# Mutations at the interface of a minibinder and a TLDc domain-containing protein

The starting design was an 88-residue minibinder that laid two helices against a TLDc domain-containing protein from Archelosauria. All structures and changes in binding described here came from computation, not experiment.

Target sequence: QLAPHLPPRVTGHPWILLYCTARDGFSLRSMYRSMDKLSSPVLLAVRETSGQTFGAFSSTAIRLSRCFYGTGETFLFSFAPELKVFKWTGSNTFFMKGDADLLVLGGGRGKFGLWLDGDLYHGGSDPCETFGNESLAPHEQFFIRDVEVWALA

Starting binder sequence: SEEDDERNLGILLAHIEYKIEEAKELIESGDFKKALAILVFFLDILKKALKRAPESVKEKFRGRIEEAMRLLKELAKEAARRLKEEAQ

Predicted complex (target, then binder):
Amino acid sequence: QLAPHLPPRVTGHPWILLYCTARDGFSLRSMYRSMDKLSSPVLLAVRETSGQTFGAFSSTAIRLSRCFYGTGETFLFSFAPELKVFKWTGSNTFFMKGDADLLVLGGGRGKFGLWLDGDLYHGGSDPCETFGNESLAPHEQFFIRDVEVWALA
Amino acid sequence: SEEDDERNLGILLAHIEYKIEEAKELIESGDFKKALAILVFFLDILKKALKRAPESVKEKFRGRIEEAMRLLKELAKEAARRLKEEAQ
């Protein structure tokens, strides 16, 4: 379902599971470690407790950062009820910011497109300027059931 | 840089202010568990951000920081109290 929205350079390559909460524990720090020194694009998938899946594509590894970083290839997606993809609007460059206690994708005017807490226990999603998204989850806040990160080598 | 620290704190604070209003709405509608979760989390995040921020940057936002801290604490206490009453 996502393949049409991915950069052509990742087409035809196997996806490699780098991190999953069931195997590797619930921690942003562990997630960042799984992508240490990685140069390939990644896909972040989050499933919340009611079973809805959503996430983000990033052309670069998700890492600890002091500032927002990323590229215009970054997008958010949701599978509720159908796949929706929210690509860069061009209105700002607040793609991603990684902190030990908070991961943020998308920003503007006090809203974060997607955010996850450091223990991958809960997160939130609001419409934001960066991606023009709607809430990715059934509610503005959600509790996390599992998280996966895939390399799109 | 101090410009980056100022931008980061400003962005975080704006989000926290938005979430405080959302938490008020959740308390009014009786969703004390979600309200409490939001309030406790962002109180912790704000405290950690303030430990990292330069004093010169914190001074630029002092009034907003103080009000956000006050509201996060007050609303978290209210949500916790209401949640405890609901469970009984």

Helix 1 of the binder ran along target loops, from Arg66 and Cys67, past Phe112, to the acidic Asp126 and Glu140. Helix 2 set nonpolar side chains against the target's strand residues Leu102, Trp115 and His122. Farther along that helix, binder Lys48 and Arg52 formed salt bridges with target Asp101 and Asp99, respectively. Each round was compared with the incumbent, the best design up to that point.

## 1. Y18Q and F41M

With Y18Q and F41M, engagement with the target was predicted to fade. Binder Tyr18, on helix 1, had rested against target Lys111 and Asp126, while Phe41, on helix 2, had covered target Leu102, Trp115, Asp117 and His122. The variant could not be placed reliably. Trading rigid rings for flexible chains may have loosened the fit, but neither mutation could be blamed individually. The starting design remained the incumbent.

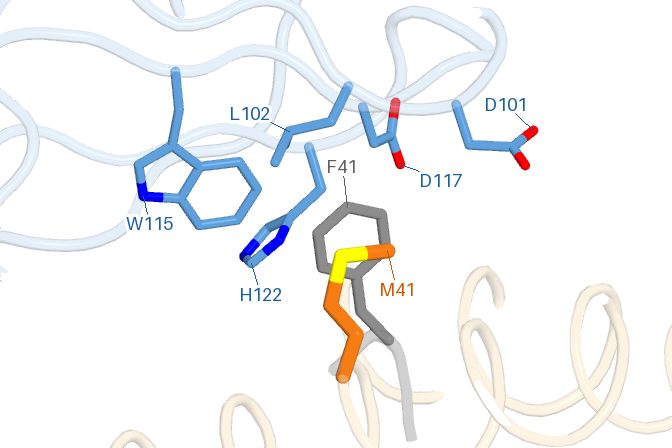
F41M, with the old side chain in gray, the new one in orange, and target Asp101, Leu102, Trp115, Asp117 and His122 in blue. The close-ups each come from a single predicted structure, whose polar contacts are dashed; a bond that most other predictions lack is treated as absent in the text.

## 2. H15Y

H15Y amounted to a predicted downgrade to binding. Binder His15, midway along helix 1, had hydrogen-bonded to the backbone of target Gly110 and leaned on Phe112. No dependable arrangement emerged for tyrosine, whose longer side chain probably could not put a polar atom where the imidazole had held one. His15 was kept.

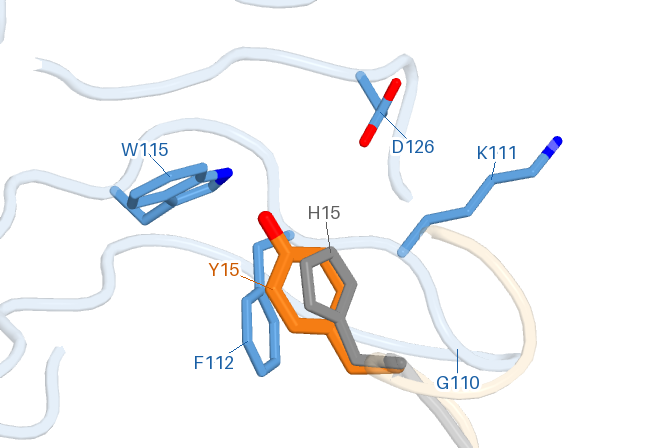
H15Y laid onto the earlier design's pose, near target Gly110, Lys111 and Phe112.

## 3. D4E and F41W

If D4E and F41W were made, binding would be expected to stay about the same. The modelled binder, however, sat differently. Its Asp4 had touched target Cys67, whereas Glu4 lay near the like-charged target Glu129. Binder Trp41 left the patch around target Trp115, hydrogen-bonding instead to the backbone of Gly72 and contacting Glu73, Phe75 and Lys87. The indole may have been too bulky for the original site, although the shift could not be assigned to one mutation. Neither was carried forward.

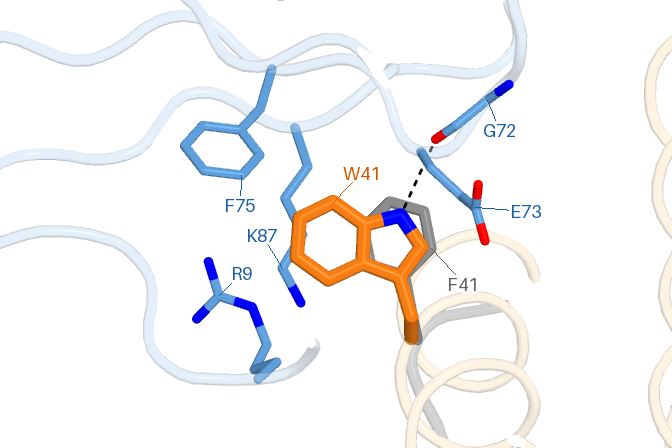
F41W, with the old binder laid onto the new pose, among target Arg9, Gly72, Glu73, Phe75 and Lys87.

## 4. F41V

The F41V variant was expected to bind the target more tightly than the incumbent. Binder Val41 still reached target Trp115, Asp117 and His122, but gave up Leu102. One helical turn away, binder Ile45 switched from target Asp101 to Leu102, a better match for its hydrocarbon side chain, and binder Arg52 gained a salt bridge with Asp101. The compact valine apparently let helix 2 settle more favorably. This variant became the incumbent.

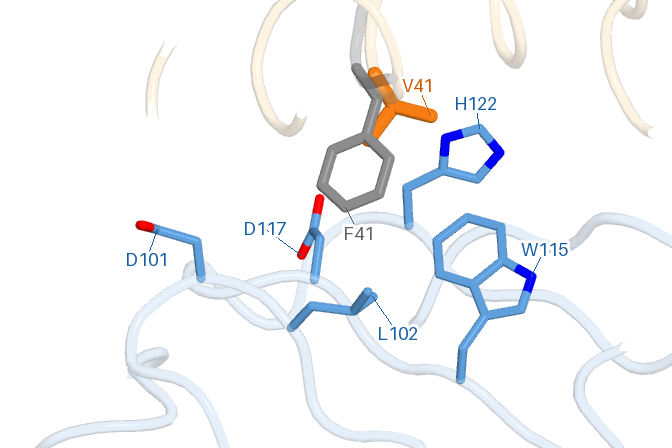
F41V beside target Asp101, Leu102, Trp115, Asp117 and His122.

## 5. K19R

Predicted affinity decreased sharply following K19R. Binder Lys19, on helix 1, had formed a salt bridge with target Asp126, and the arginine variant yielded no trustworthy complex. Because the positive charge was preserved, the result suggested that this site also depended on shape, with the broad guanidinium group fitting less well than lysine's small amine. The mutation was dropped.

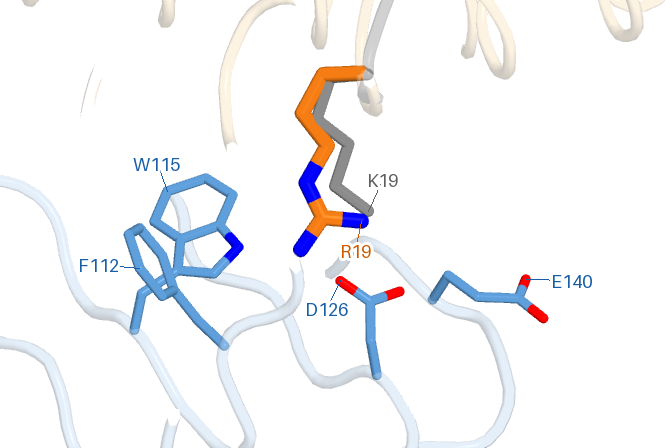
K19R superimposed on the earlier design's pose, with target Phe112, Trp115, Asp126 and Glu140.

## 6. K34Q and A37I

Computed engagement with the target weakened when K34Q and A37I were combined. Both binder positions lay on helix 2 at the interface rim, where Lys34 had grazed target His139 and Gln141, and Ala37 had just reached target His122 and Phe143. The variant's placement was uncertain. Isoleucine may have crowded a space suited to alanine, but such light contacts did not settle the cause. The pair was set aside.

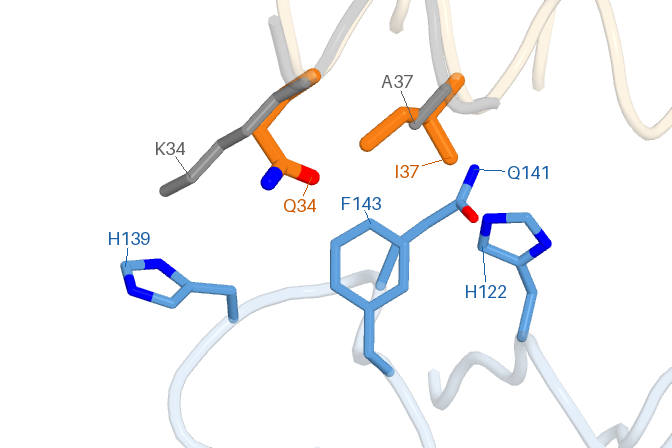
A37I and K34Q with target His122, His139, Gln141 and Phe143.

## 7. I38V

I38V registered as a downgrade to modelled binding. Binder Ile38, on helix 2, had nestled against target Trp115 and Gln141. Valine retained the branching but was one carbon smaller, and perhaps fell short of those residues; no reliable structure was available to confirm this. Ile38 stayed.

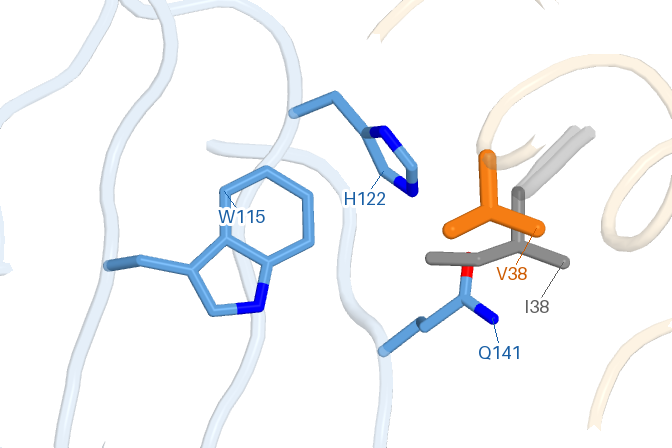
I38V next to target Trp115, His122 and Gln141.

## 8. H15F

Were H15F introduced, binding would be severely compromised, according to the prediction. Phenylalanine offered a ring for target Phe112 but could not reproduce the hydrogen bond from binder His15 to the target's Gly110 backbone, and the variant found no well-defined position. Together with H15Y, this implied that the loop favored a small, polar ring over a larger aromatic one. The incumbent stood.

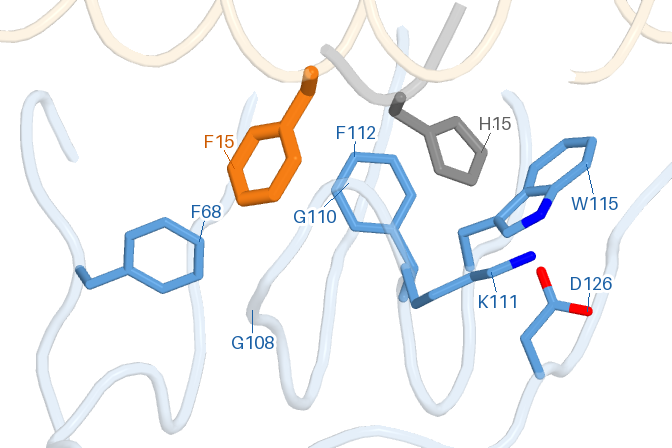
H15F amid target residues including Gly108, Gly110, Lys111 and Phe112.

## 9. K19H and K48H

The variant carrying K19H and K48H was expected to bind far more weakly than the incumbent. Binder Lys19 and Lys48 had tied helices 1 and 2 to target Asp126 and Asp101, respectively. Histidine, shorter and mostly uncharged at neutral pH, probably sustained neither salt bridge, although the new contacts were unresolved and the two effects could not be separated. Both lysines were retained.

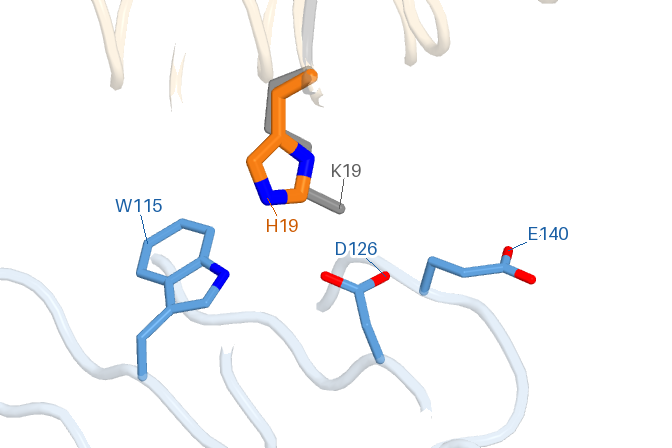
K19H overlaid on the earlier design's pose, near target Trp115, Asp126 and Glu140.

## 10. F42Y

The F42Y variant's predicted engagement with the target fell steeply. Binder Phe42, on helix 2, had lain against target Trp115, and no credible binding mode was found after the change. Tyrosine added only a hydroxyl, which may have clashed or been buried without a hydrogen-bonding partner. The mutation was not adopted.

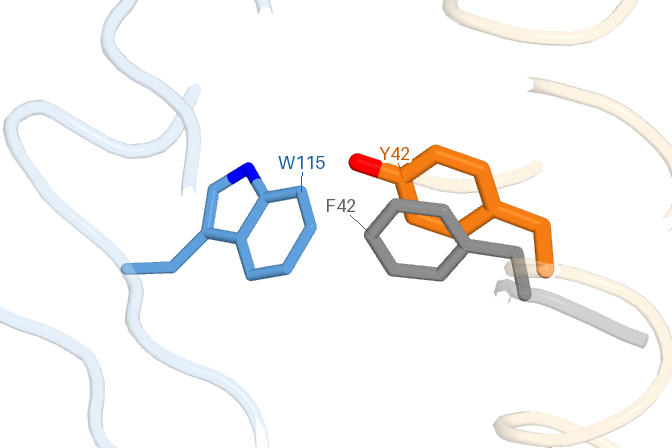
F42Y alongside target Trp115.

## 11. E22R and L26H

Together, E22R and L26H represented a large predicted upgrade to binding. On helix 1, binder Glu22 had held a negative charge close to target Asp126 and Glu140, while Leu26 had only skimmed target Gln141. Arg22 now formed a salt bridge with Glu140, and His26 hydrogen-bonded to the same residue. Binder Lys19 also gained a salt bridge with Glu140. Target Gln141 lost its contact with binder Ile38 but acquired one with Val41, along with a hydrogen bond to the Ala37 backbone.

Turning repulsion into attraction at this acidic patch was a plausible explanation, though neither mutation was tested alone. Both joined F41V in the new incumbent.

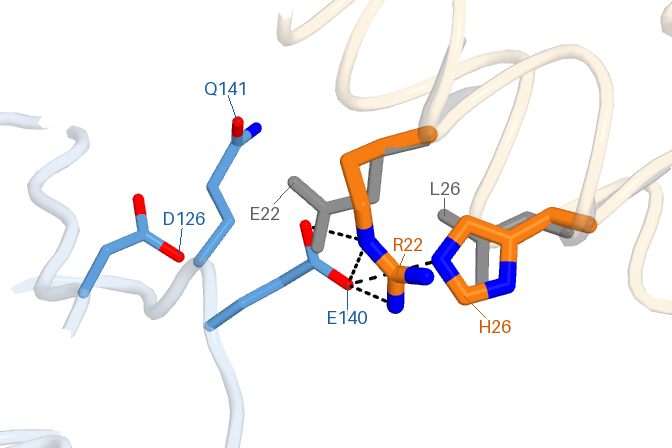
E22R and L26H with target Asp126, Glu140 and Gln141.

## 12. R22Y

If R22Y were made, binding would be expected to suffer greatly. Tyrosine could not replace the salt bridge between binder Arg22 and target Glu140, and the variant's position on the target remained doubtful. The result suggested that positive charge contributed here, although the ring's bulk might also have interfered. Arg22 was kept.

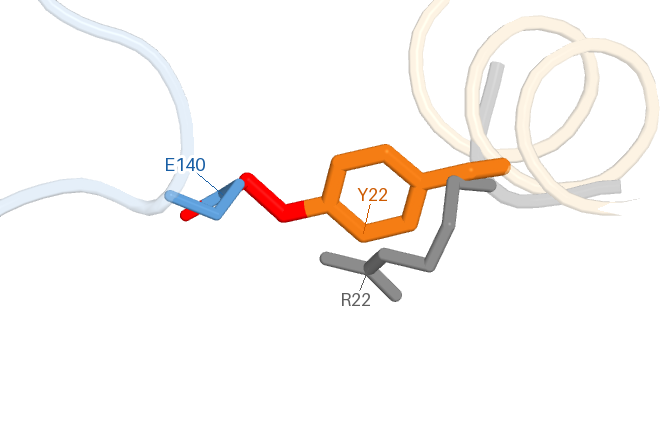
R22Y near target Glu140.

## 13. K34Q

With K34Q alone, the binder was expected to hold the target more tightly than the incumbent did. Its Lys34 had merely brushed target His139, whereas the neutral amide of Gln34 hydrogen-bonded to it. Binder Arg22 and Ile38 both gained close contact with target Glu140, and Ile38 recovered Gln141. This pointed to A37I as the likelier liability in round 6, with the caveat that the incumbent had since changed. K34Q was carried forward.

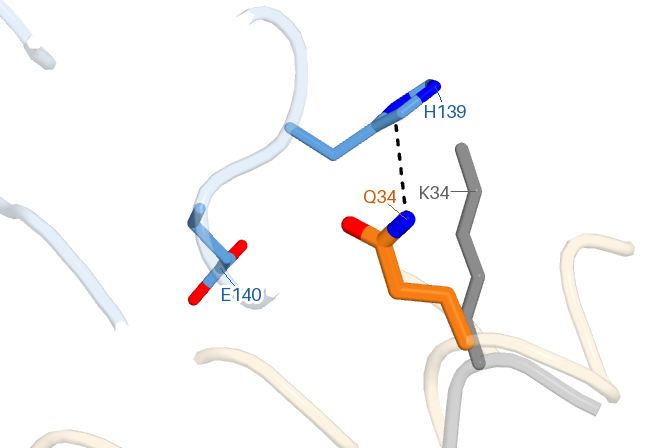
K34Q beside target His139 and Glu140.

## 14. N8M

Computed affinity was roughly maintained following N8M. Binder Asn8, early in helix 1, had hydrogen-bonded to the backbone of target Arg66 and touched Lys97. Met8 lost that bond, kept Lys97 and added contacts with target Cys67 and Phe68. Elsewhere, binder Ile11 reached target Phe94 and binder Tyr18 hydrogen-bonded to target Asp126, while binder Asp4 lost a salt bridge with Arg66. Gains and losses seemed to cancel, and the incumbent was unchanged.

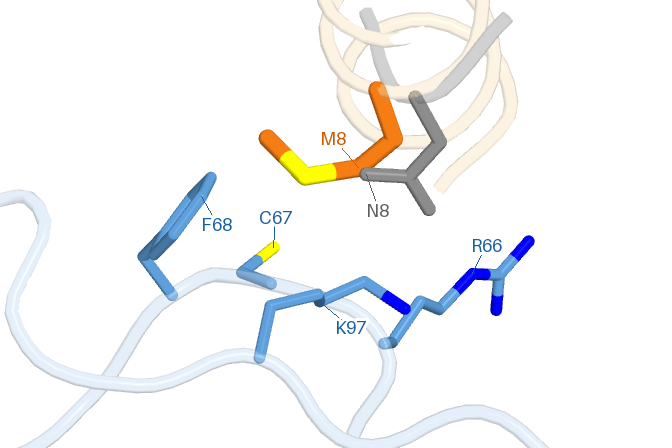
N8M among target Arg66, Cys67, Phe68 and Lys97.

## 15. K19V and K48I

Engagement with the target was predicted to fade drastically with K19V and K48I. In the incumbent, binder Lys19 bridged target Asp126 and Glu140, and binder Lys48 lay against target Asp101. The variant could not be positioned with any certainty. Branched nonpolar side chains were presumably poor partners for these carboxylates, although each mutation's share was unknown. Neither was kept.

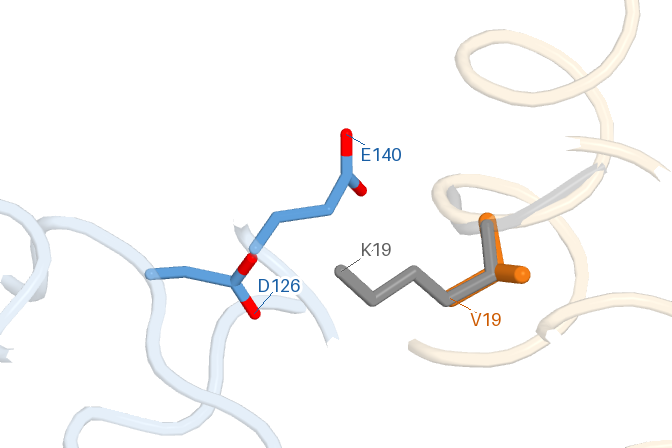
K19V laid onto the earlier design's pose, with target Asp126 and Glu140.

## The final design and the target's preferences

The best design carried E22R, L26H, K34Q and F41V, and its predicted binding was far better than that of the starting design.

Final binder sequence: SEEDDERNLGILLAHIEYKIERAKEHIESGDFKQALAILVVFLDILKKALKRAPESVKEKFRGRIEEAMRLLKELAKEAARRLKEEAQ

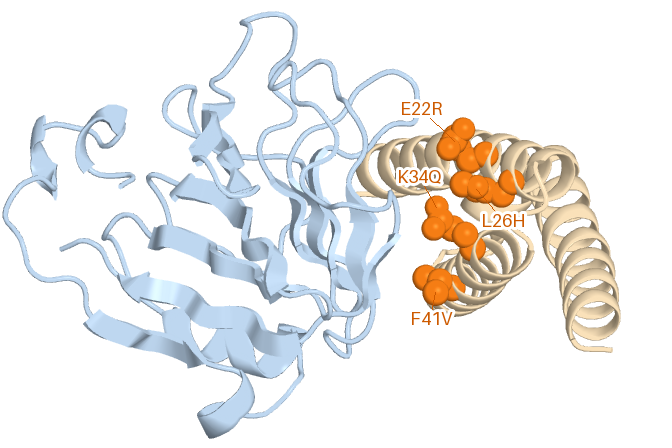
The whole final complex, with the target in pale blue, the binder in pale orange and the side chains that differ from the start as orange spheres.

On binder helix 1, the predictions favored positive charges and hydrogen-bond donors facing the target's Asp126 and Glu140 patch: lysine specifically at 19, and arginine at 22 together with histidine at 26. They also favored histidine at 15, against the target's Gly110 backbone. Position 8 accepted either asparagine or methionine.

On helix 2, they favored closely sized nonpolar side chains around target Trp115 and Gln141: isoleucine at 38, valine at 41 and phenylalanine at 42. Glutamine at 34 suited target His139. Binder Tyr18, Ala37 and Lys48 appeared worth keeping, although each was changed only alongside another residue.

The changes to avoid, by these predictions, were larger rings at binder position 15, a shorter side chain at 38, an added hydroxyl at 42, arginine at 19, and acidic or uncharged residues where Lys19 and Arg22 met the target's carboxylates.